# Nanobody variants against a PqqD family protein

The surface this nanobody covers on its target, a PqqD family protein from Aquirufa, is mostly helical, with hydrophobic side chains lying among acidic and amide groups. All structures and effects described here are computed predictions, and real binding may differ.

Target sequence: MNYIFNEERVLLTQLGEEGVLYDIQTNEYFTLNETLFIIVDGIKNGLTLTEIGEVLMNQYDIDKELCHQEMTKGIQQLLEKDIISEQKNA

Starting nanobody sequence: QLQLVETGGGLVKPGGSLRLSCVVSGFKLRLYFMAWVRQAPGKELEWVSTIDGYLRRTYYEDSVRGRFTISTDNAKNTLYLQMSSLKPEDTAVYYCARGNRRYRYSLEGLDPWGQGTQVTVSS

Predicted structure:
């Protein structure tokens, strides 16, 4: 499953190891913890989910199962807020 | 095959500057922590600096802080060490290596390594 960052709607800014999103439509700010920032920033920069997982495992010294759980949870949160969207494959 | 190749070493006078490069192939350095390590003649390996390839956070051994700057260029998949205010005690073979967050201040867990480049600081 591929995802895209909704660049036309949200602005992403890095603050140290965390991030802040500004939603242009709702005029609201959201803070992102380090894990969510890495997921969003990775998608924005065209990394695959496998590559984002590698970053998370390298950052937190966690195994693949815990990484998969955290990525699934983070992606669900980002989809619910329309920060990212599913990309249909050809 | 994972490969790291250091270049940019040479002879320089005290107070001078050099930029070391480490060209990486076989993996994207922006997904990993990367490190510089050195070995002076007759001495043990010494950790010098580490960079978090993704978040860009940097870490330095105390004797080089303020004089050396570690950085990356993701488009070229290349790691750099900008060295300034060089001293004779900086004379060493410098290696780049792939590291990790747990041991970002040490030599542990570094794999793979480059072949090294000689830096000689002499009057």
């Amino acid at each position: 499953m591929n995802y895209i960052f909704n660049e036309e709607r949200v602005l992403l800014t890095q603050l140290g190891e965390e991030g802040v999103l500004y939603d242009i439509q709702t005029n609201e700010y959201f803070t992102l913890n380090e894990t969510l920032f890495i997921i969003v920033d990775g998608i924005k920069n065209g990394l695959t989910l496998t590559e984002i997982g590698e970053v998370l495992m390298n950052q937190y010294d966690i195994d693949k199962e815990l990484c998969h759980q955290e990525m699934t949870k983070g992606i669900q949160q980002l989809l619910e807020k329309d920060i990212i969207s599913e990309q249909k494959n050809a | 095959q994972l490969q790291l190749v250091e270049t940019g070493g040479g002879l320089v006078k005290p107070g001078g500057s050099l930029r070391l490069s480490c060209v990486v192939s076989g993996f994207k350095l922006r997904l990993y922590f990367m490190a510089w390590v050195r070995q002076a003649p007759g001495k043990e390996l010494e950790w010098v600096s580490t960079i978090d390839g993704y978040l860009r956070r940097t870490y330095y051994e105390d004797s080089v802080r303020g004089r050396f700057t570690i950085s990356t260029d993701n488009a070229k998949n290349t790691l750099y060490l900008q060295m300034s205010s060089l001293k004779p005690e900086d004379t060493a073979v410098y290696y780049c290596a792939r590291g990790n967050r747990r041991y970002r201040y040490s030599l542990e867990g570094l794999d793979p390594w480059g072949q090294g480049t000689q830096v000689t600081v002499s009057s």

Numbering runs sequentially along each chain and follows no antibody scheme. Every replacement is in the binder's recognition loops, CDR1 to CDR3. Each mutant is compared with the parent sequence, meaning the best design up to that point.

## Tyrosine 54 to arginine

In CDR2, Tyr54 rests against the target's Asp41, Leu47 and Val55 and hydrogen-bonds to Asp41 and the Gly42 backbone. Can arginine be regarded as beneficial here?

No, it is predicted to be strongly detrimental, and no reliable binding pose emerges. Arginine could in principle pair with Asp41, but its flexible, charged side chain probably substitutes poorly for a ring lying on hydrophobic residues.

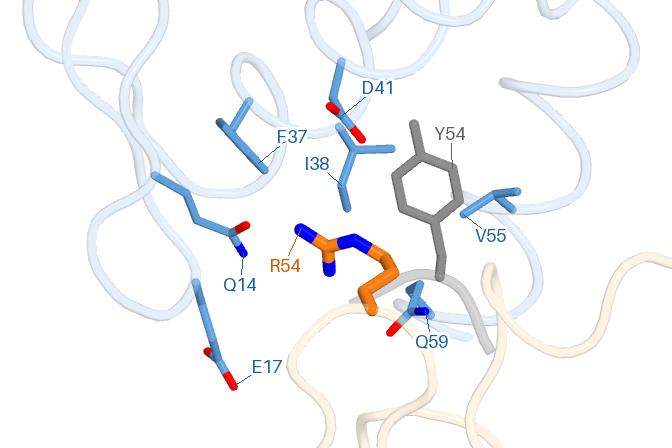
Tyrosine 54 (gray, old) to arginine (orange, new), with target residues in blue, including Ile38, Asp41 and Val55. In every panel, a dashed line is a polar contact in that particular model; the text follows the consensus of the predictions, so the two can differ.

## Tyrosine 32 to phenylalanine

Tyr32 of CDR1 hydrogen-bonds to the target's Glu54 and leans on its Asn58. What consequence does phenylalanine have for target engagement?

Engagement is predicted to weaken, and the binder's placement becomes uncertain. Phenylalanine lacks only the hydroxyl, which suggests that the bond to Glu54 matters.

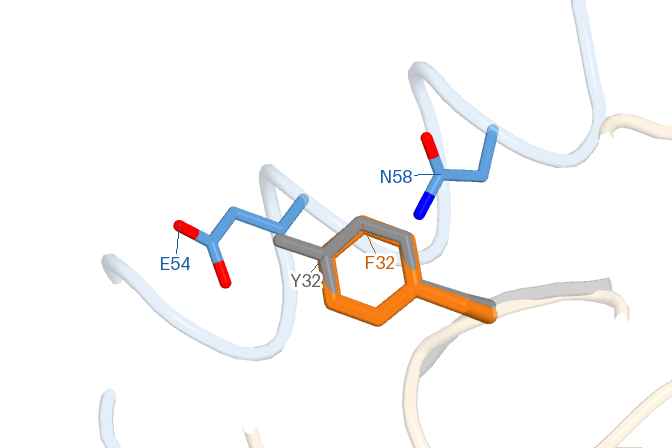
Tyrosine 32 to phenylalanine, beside the target's Glu54 and Asn58.

## Tyrosine 54 to tryptophan

Imagine a mutant with tryptophan in place of Tyr54, which contacts the target's Asp41, Gly42, Leu47 and Val55. How does its affinity compare?

Predicted affinity is far lower than for the parent sequence, with no dependable pose. Aromatic character seems insufficient: tryptophan is bulkier and probably cannot reproduce the hydrogen bonds of tyrosine.

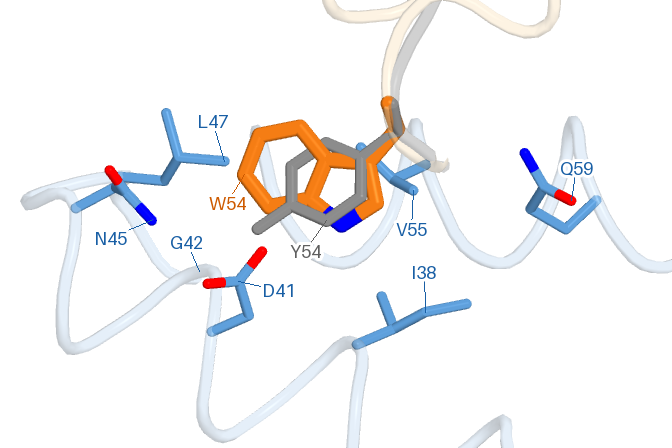
Tyrosine 54 to tryptophan, among the target's Asp41, Gly42, Leu47 and Val55.

## Phenylalanine 33 to tyrosine

Phe33 in CDR1 lies against the target's Gln59. Can replacing it with tyrosine be considered helpful?

No, the computed effect is detrimental, and the complex is not confidently modelled. The added hydroxyl may lack room, or a partner to compensate for the water it sheds.

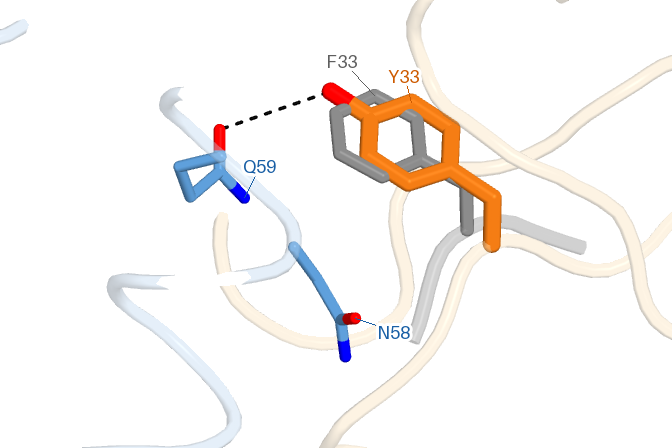
Phenylalanine 33 to tyrosine, near the target's Asn58 and Gln59.

## Aspartate 52 to glutamine

Asp52 in CDR2 hydrogen-bonds to the target's Gln59. What does glutamine do to engagement?

Essentially no change is predicted, so the parent sequence stays. Gln52 keeps the bond, suggesting that negative charge is dispensable here. Elsewhere, the binder's Phe33 and Gly99 gain backbone hydrogen bonds to the target's Asn58 while Leu31 loses its own, and Tyr54 adds a bond to the backbone of the target's Asp41.

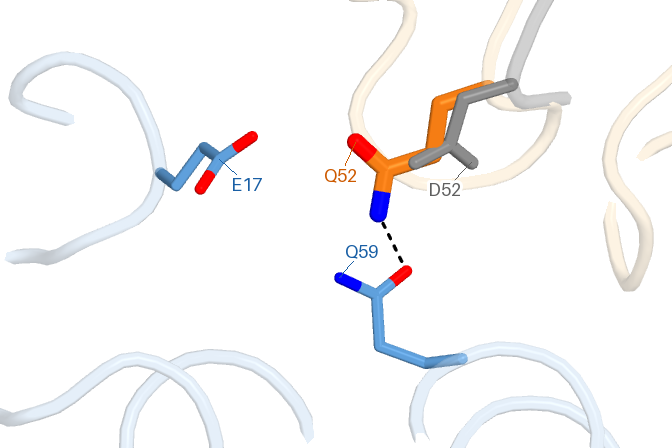
Aspartate 52 to glutamine, with the target's Glu17 and Gln59.

## Tyrosine 54 to leucine and leucine 55 to methionine

Tyr54 bonds to the target's Asp41 and Gly42, while its CDR2 neighbour Leu55 touches the target's Glu17 and Phe37. With leucine at 54 and methionine at 55, how does affinity compare?

It is expected to be much lower, and no pose can be trusted. Leucine's side chain cannot hydrogen-bond, a plausible cause, though the methionine may contribute too.

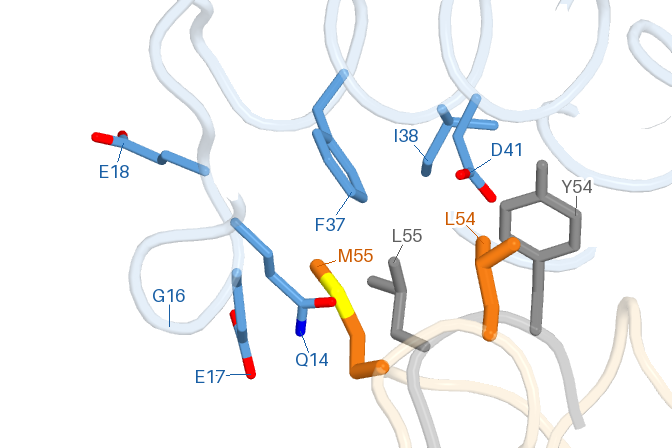
Tyrosine 54 to leucine and leucine 55 to methionine, near the target's Glu17, Phe37 and Asp41.

## Aspartate 52 to arginine

Is arginine a beneficial replacement for Asp52, the hydrogen-bond partner of the target's Gln59?

No, binding is predicted to suffer, and the pose is unresolved. Since glutamine is tolerated, arginine's length or positive charge is a likelier cause than removal of the acid.

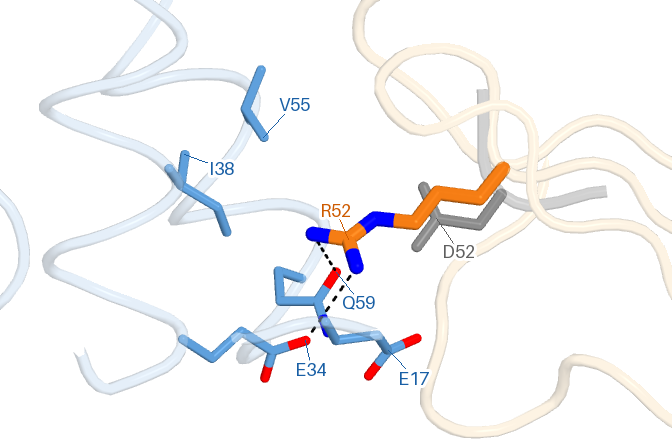
Aspartate 52 to arginine, with the target's Glu17, Glu34 and Gln59.

## Tyrosine 32 to threonine

Threonine replaces Tyr32, which reaches the target's Glu54 and Asn58. What follows for engagement?

The prediction is weaker engagement, without a settled pose. Threonine has a hydroxyl, but probably holds it too close to the backbone to reach Glu54.

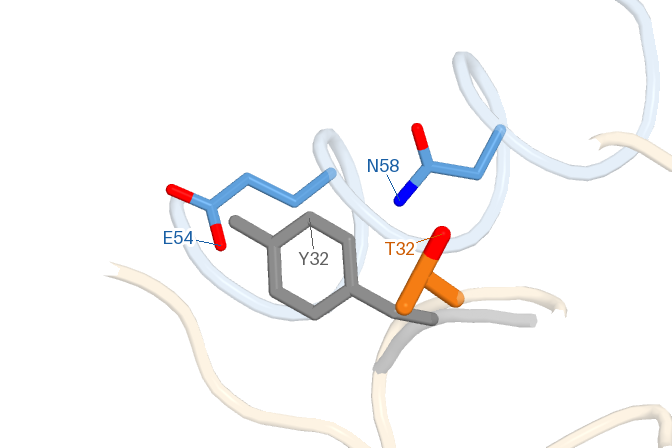
Tyrosine 32 to threonine, beside the target's Glu54 and Asn58.

## Arginine 30 to valine and phenylalanine 33 to threonine

In CDR1, Arg30 only grazes the target's Asn45 and Leu47, while Phe33 sits against its Gln59. How does a mutant with valine at 30 and threonine at 33 compare in affinity?

Its computed affinity is lower, and its contacts are uncertain. Losing the ring against Gln59 may be the cost, but the two replacements cannot be separated.

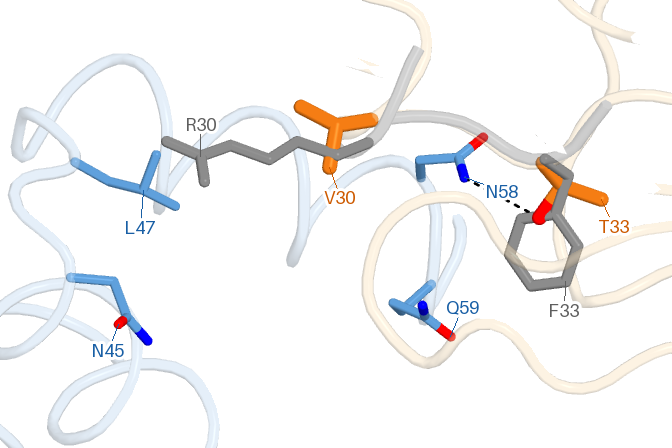
Arginine 30 to valine and phenylalanine 33 to threonine, with the target's Asn45, Leu47, Asn58 and Gln59.

## Arginine 56 to glycine and arginine 101 to valine

Arg56 in CDR2 has no lasting target contact. Arg101 in CDR3 forms a salt bridge with the target's Glu34, touches its Gln59 and hydrogen-bonds to that residue's backbone. Can glycine at 56 with valine at 101 be regarded as beneficial?

Yes, the pair is predicted to help, and this mutant becomes the parent sequence. Gly56 likewise has no consistent partner, while Val101 nestles against the target's Asn58, Gln59 and Asp61. A compact side chain may fit well enough to outweigh the lost salt bridge, or glycine may ease the CDR2 turn. Neither is tested alone.

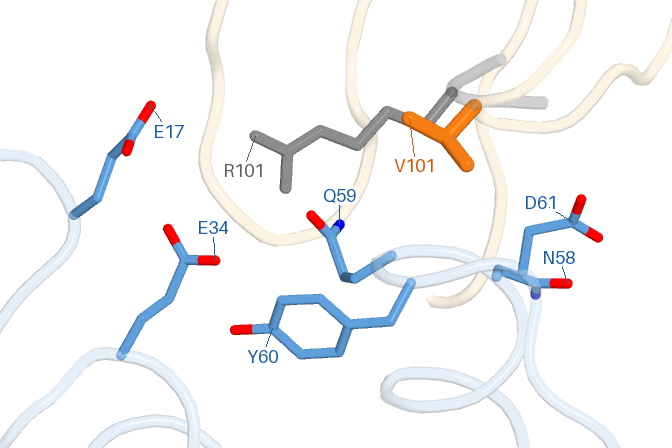
Arginine 101 to valine, with the target's Glu34, Asn58, Gln59 and Asp61.

## Glycine 53 to valine

Gly53 in CDR2 makes no persistent contact with the target. What consequence does valine have for engagement?

Stronger engagement is predicted, and the replacement is carried forward. Val53 makes no persistent contact either, so direct contacts do not explain the gain. It may stiffen the loop that presents Tyr54.

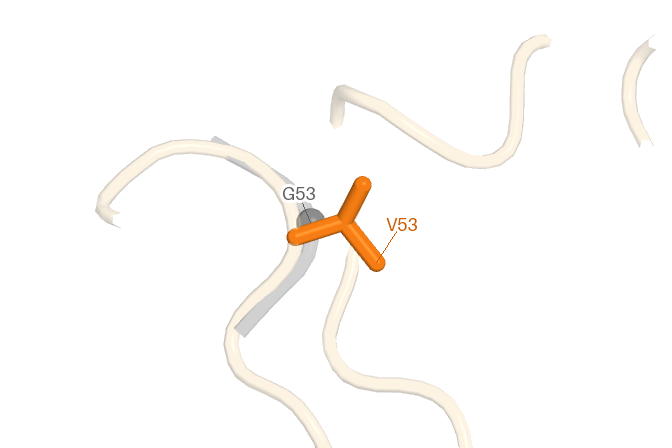
Glycine 53 to valine, with no target residue close enough to draw.

## Leucine 31 to arginine and valine 101 to leucine

Leu31 in CDR1 touches the target's Glu51 and Val55, and Val101 now touches its Gln59, Tyr60 and Asp61. Both make backbone hydrogen bonds to the target's Asn58. With arginine at 31 and leucine at 101, how does affinity compare?

Modelled affinity falls far below that of the parent sequence, with no reliable pose. Arginine may put charge against hydrophobic Val55, leucine may crowd its site, or both.

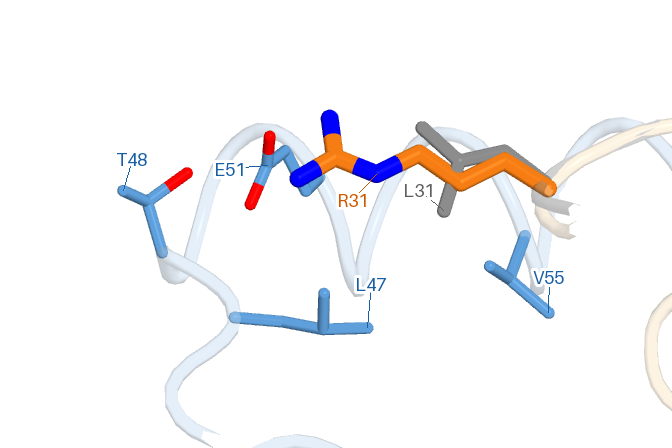
Leucine 31 to arginine, laid onto the earlier design's pose near the target's Leu47, Glu51 and Val55.

## Leucine 31 to isoleucine

Is isoleucine beneficial in place of Leu31, whose side chain lies on the target's Glu51 and Val55?

No, it is predicted to be detrimental. Ile31 keeps those contacts and the backbone bond to the target's Asn58, and even reaches its Glu54, so the contacts leave the loss unexplained. Branching nearer the backbone may suit this loop less well.

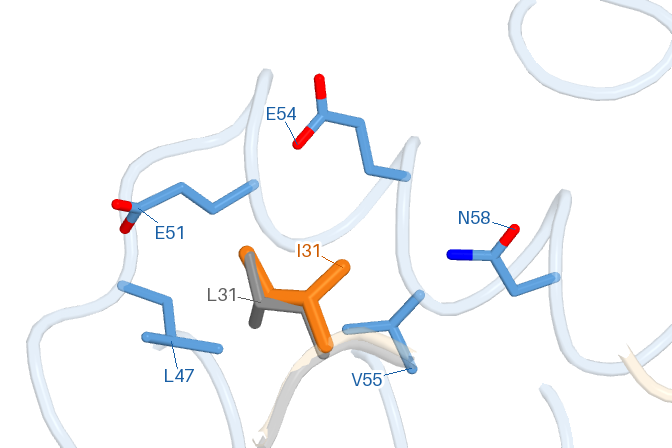
Leucine 31 to isoleucine, with the target's Glu51, Glu54, Val55 and Asn58.

## Phenylalanine 33 to tyrosine and valine 101 to leucine

Phe33 and Val101 both touch the target's Gln59, with Val101 extending along the stretch from Asn58 to Asp61. What do tyrosine at 33 and leucine at 101 do to engagement?

Much weaker engagement is expected, and no convincing pose appears. Tyr33 alone is unfavorable in the starting design, and enlarging both residues may compound crowding around Gln59.

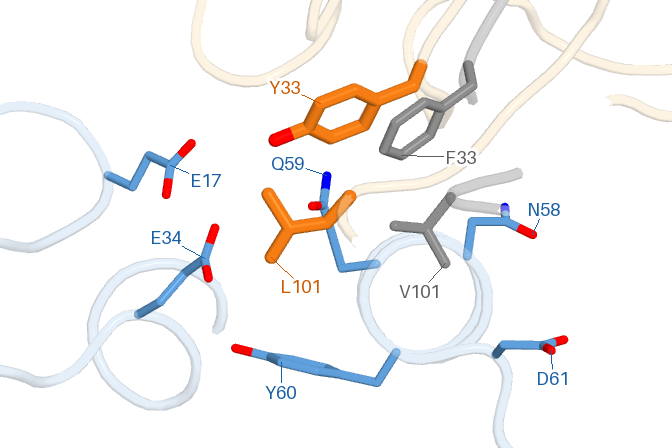
Phenylalanine 33 to tyrosine and valine 101 to leucine, near the target's Asn58, Gln59, Tyr60 and Asp61.

## Leucine 31 to asparagine and tyrosine 54 to glycine

Leu31 and Tyr54 share the target's Val55, and Tyr54 also contacts its Ile38, Asp41, Gly42 and Leu47. Imagine asparagine at 31 and glycine at 54. How does affinity compare?

It is predicted to be far lower, with the binder's position in doubt. Both replacements remove nonpolar surface and glycine also forfeits the tyrosine's hydrogen bonds, so either could be responsible.

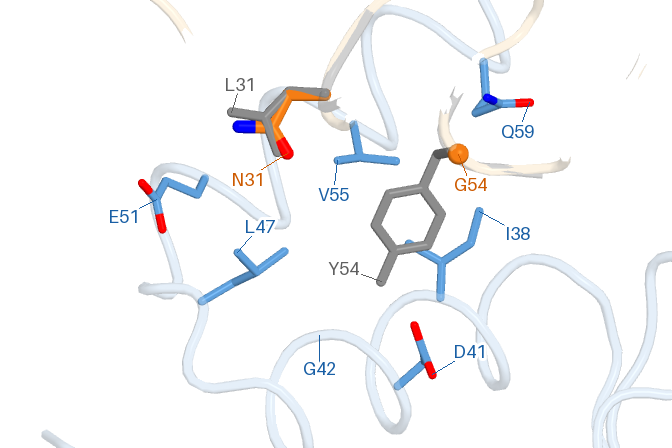
Leucine 31 to asparagine and tyrosine 54 to glycine, laid onto the earlier design's pose near the target's Asp41, Leu47, Glu51 and Val55.

## Glycine 99 to threonine

Gly99 in CDR3 has no regular partner on the target. Can threonine be regarded as beneficial?

Yes, predicted binding improves, and Thr99 joins the parent sequence. It has no regular partner itself, but the binder's Leu55 now presses against the target's Ile38, and Val101 against the target's Asn58. The benefit may be indirect, through loop shape.

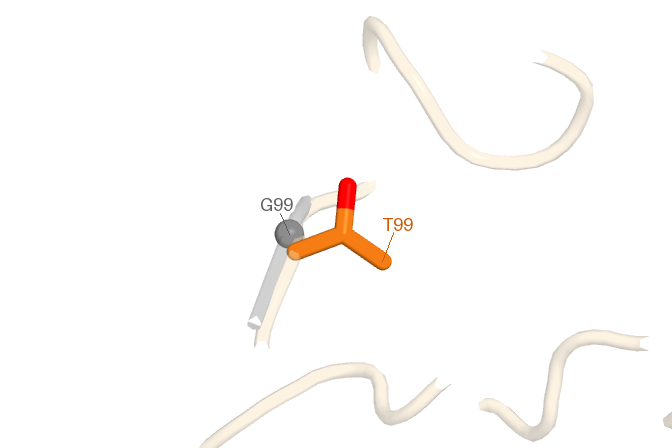
Glycine 99 to threonine, with no target residue near enough to show.

## Valine 101 to threonine

Val101 lies along the target's Asn58 to Asp61, bonded backbone to backbone with Asn58. What consequence does threonine have?

Computed engagement is about the same, and valine stays. Thr101 preserves these contacts and adds a hydrogen bond to the backbone of the target's Gln59. The two residues have similar shapes, and the new bond may only repay the cost of taking a hydroxyl out of water.

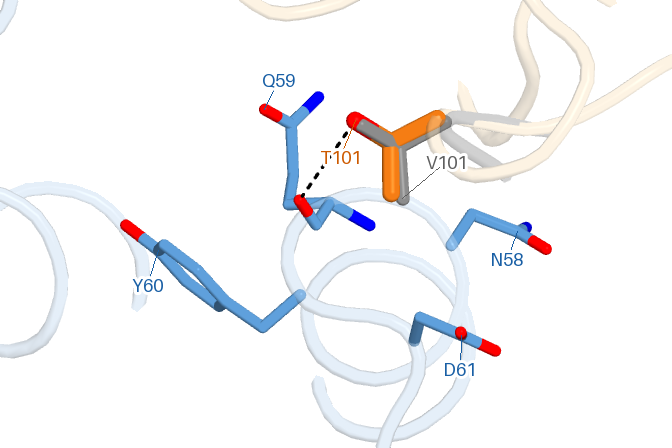
Valine 101 to threonine, beside the target's Asn58, Gln59, Tyr60 and Asp61.

## Tyrosine 32 to lysine

Suppose lysine replaces Tyr32, which rests on the target's Glu54 and Asn58 and hydrogen-bonds to Glu54. How does affinity compare with the parent sequence?

Expected affinity is much lower, and no clear pose forms. A possible salt bridge with Glu54 apparently cannot substitute for a rigid ring carrying a well-placed hydroxyl.

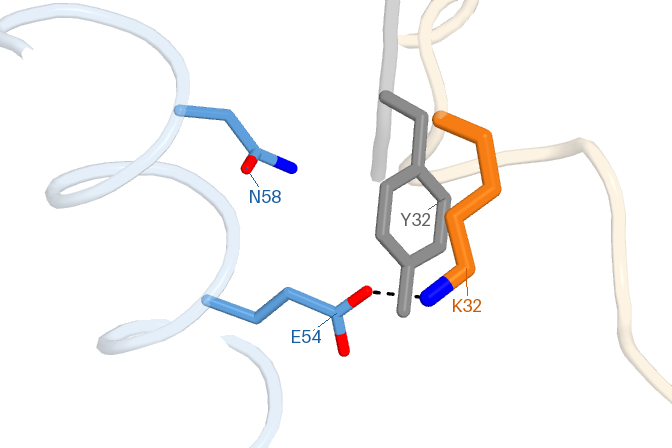
Tyrosine 32 to lysine, with the target's Glu54 and Asn58.

## What this target wants from a binder

The best design carries glycine 53 to valine, arginine 56 to glycine, glycine 99 to threonine and arginine 101 to valine. It is predicted to bind far better than the start, with moderate confidence in its modelled interface.

Final sequence: QLQLVETGGGLVKPGGSLRLSCVVSGFKLRLYFMAWVRQAPGKELEWVSTIDVYLGRTYYEDSVRGRFTISTDNAKNTLYLQMSSLKPEDTAVYYCARTNVRYRYSLEGLDPWGQGTQVTVSS

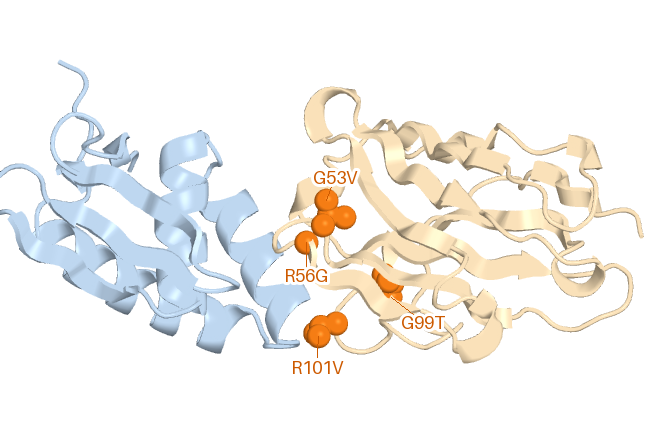
The whole final complex, with the target pale blue, the binder pale orange and side chains that differ from the start as orange spheres.

The predictions favor two binder tyrosines that combine packing with hydrogen bonding. Tyr54 covers the target's Ile38, Leu47 and Val55 while bonding to Asp41 and Gly42, and Tyr32 meets the target's Glu54 and Asn58. Leucine is preferred at binder position 31, over the target's Val55, and phenylalanine at 33, against its Gln59.

Binder position 52 accepts aspartate or glutamine as a partner for Gln59, and 101 suits compact, branched valine or threonine. Valine at 53 and threonine at 99 are favored over glycine, perhaps as loop supports. Among the remaining modelled contacts, the binder's Leu55 lies on the target's Phe37 and Ile38, and its Lys28 and Arg57 form salt bridges with the target's Glu51 and Glu17, although none of these three is varied alone.

The predictions argue against replacing either tyrosine, even with another aromatic residue, and against adding bulk around the target's Gln59. They also discourage adding positive charge simply because the target surface is acidic: every mutant that introduces arginine or lysine is expected to bind less well.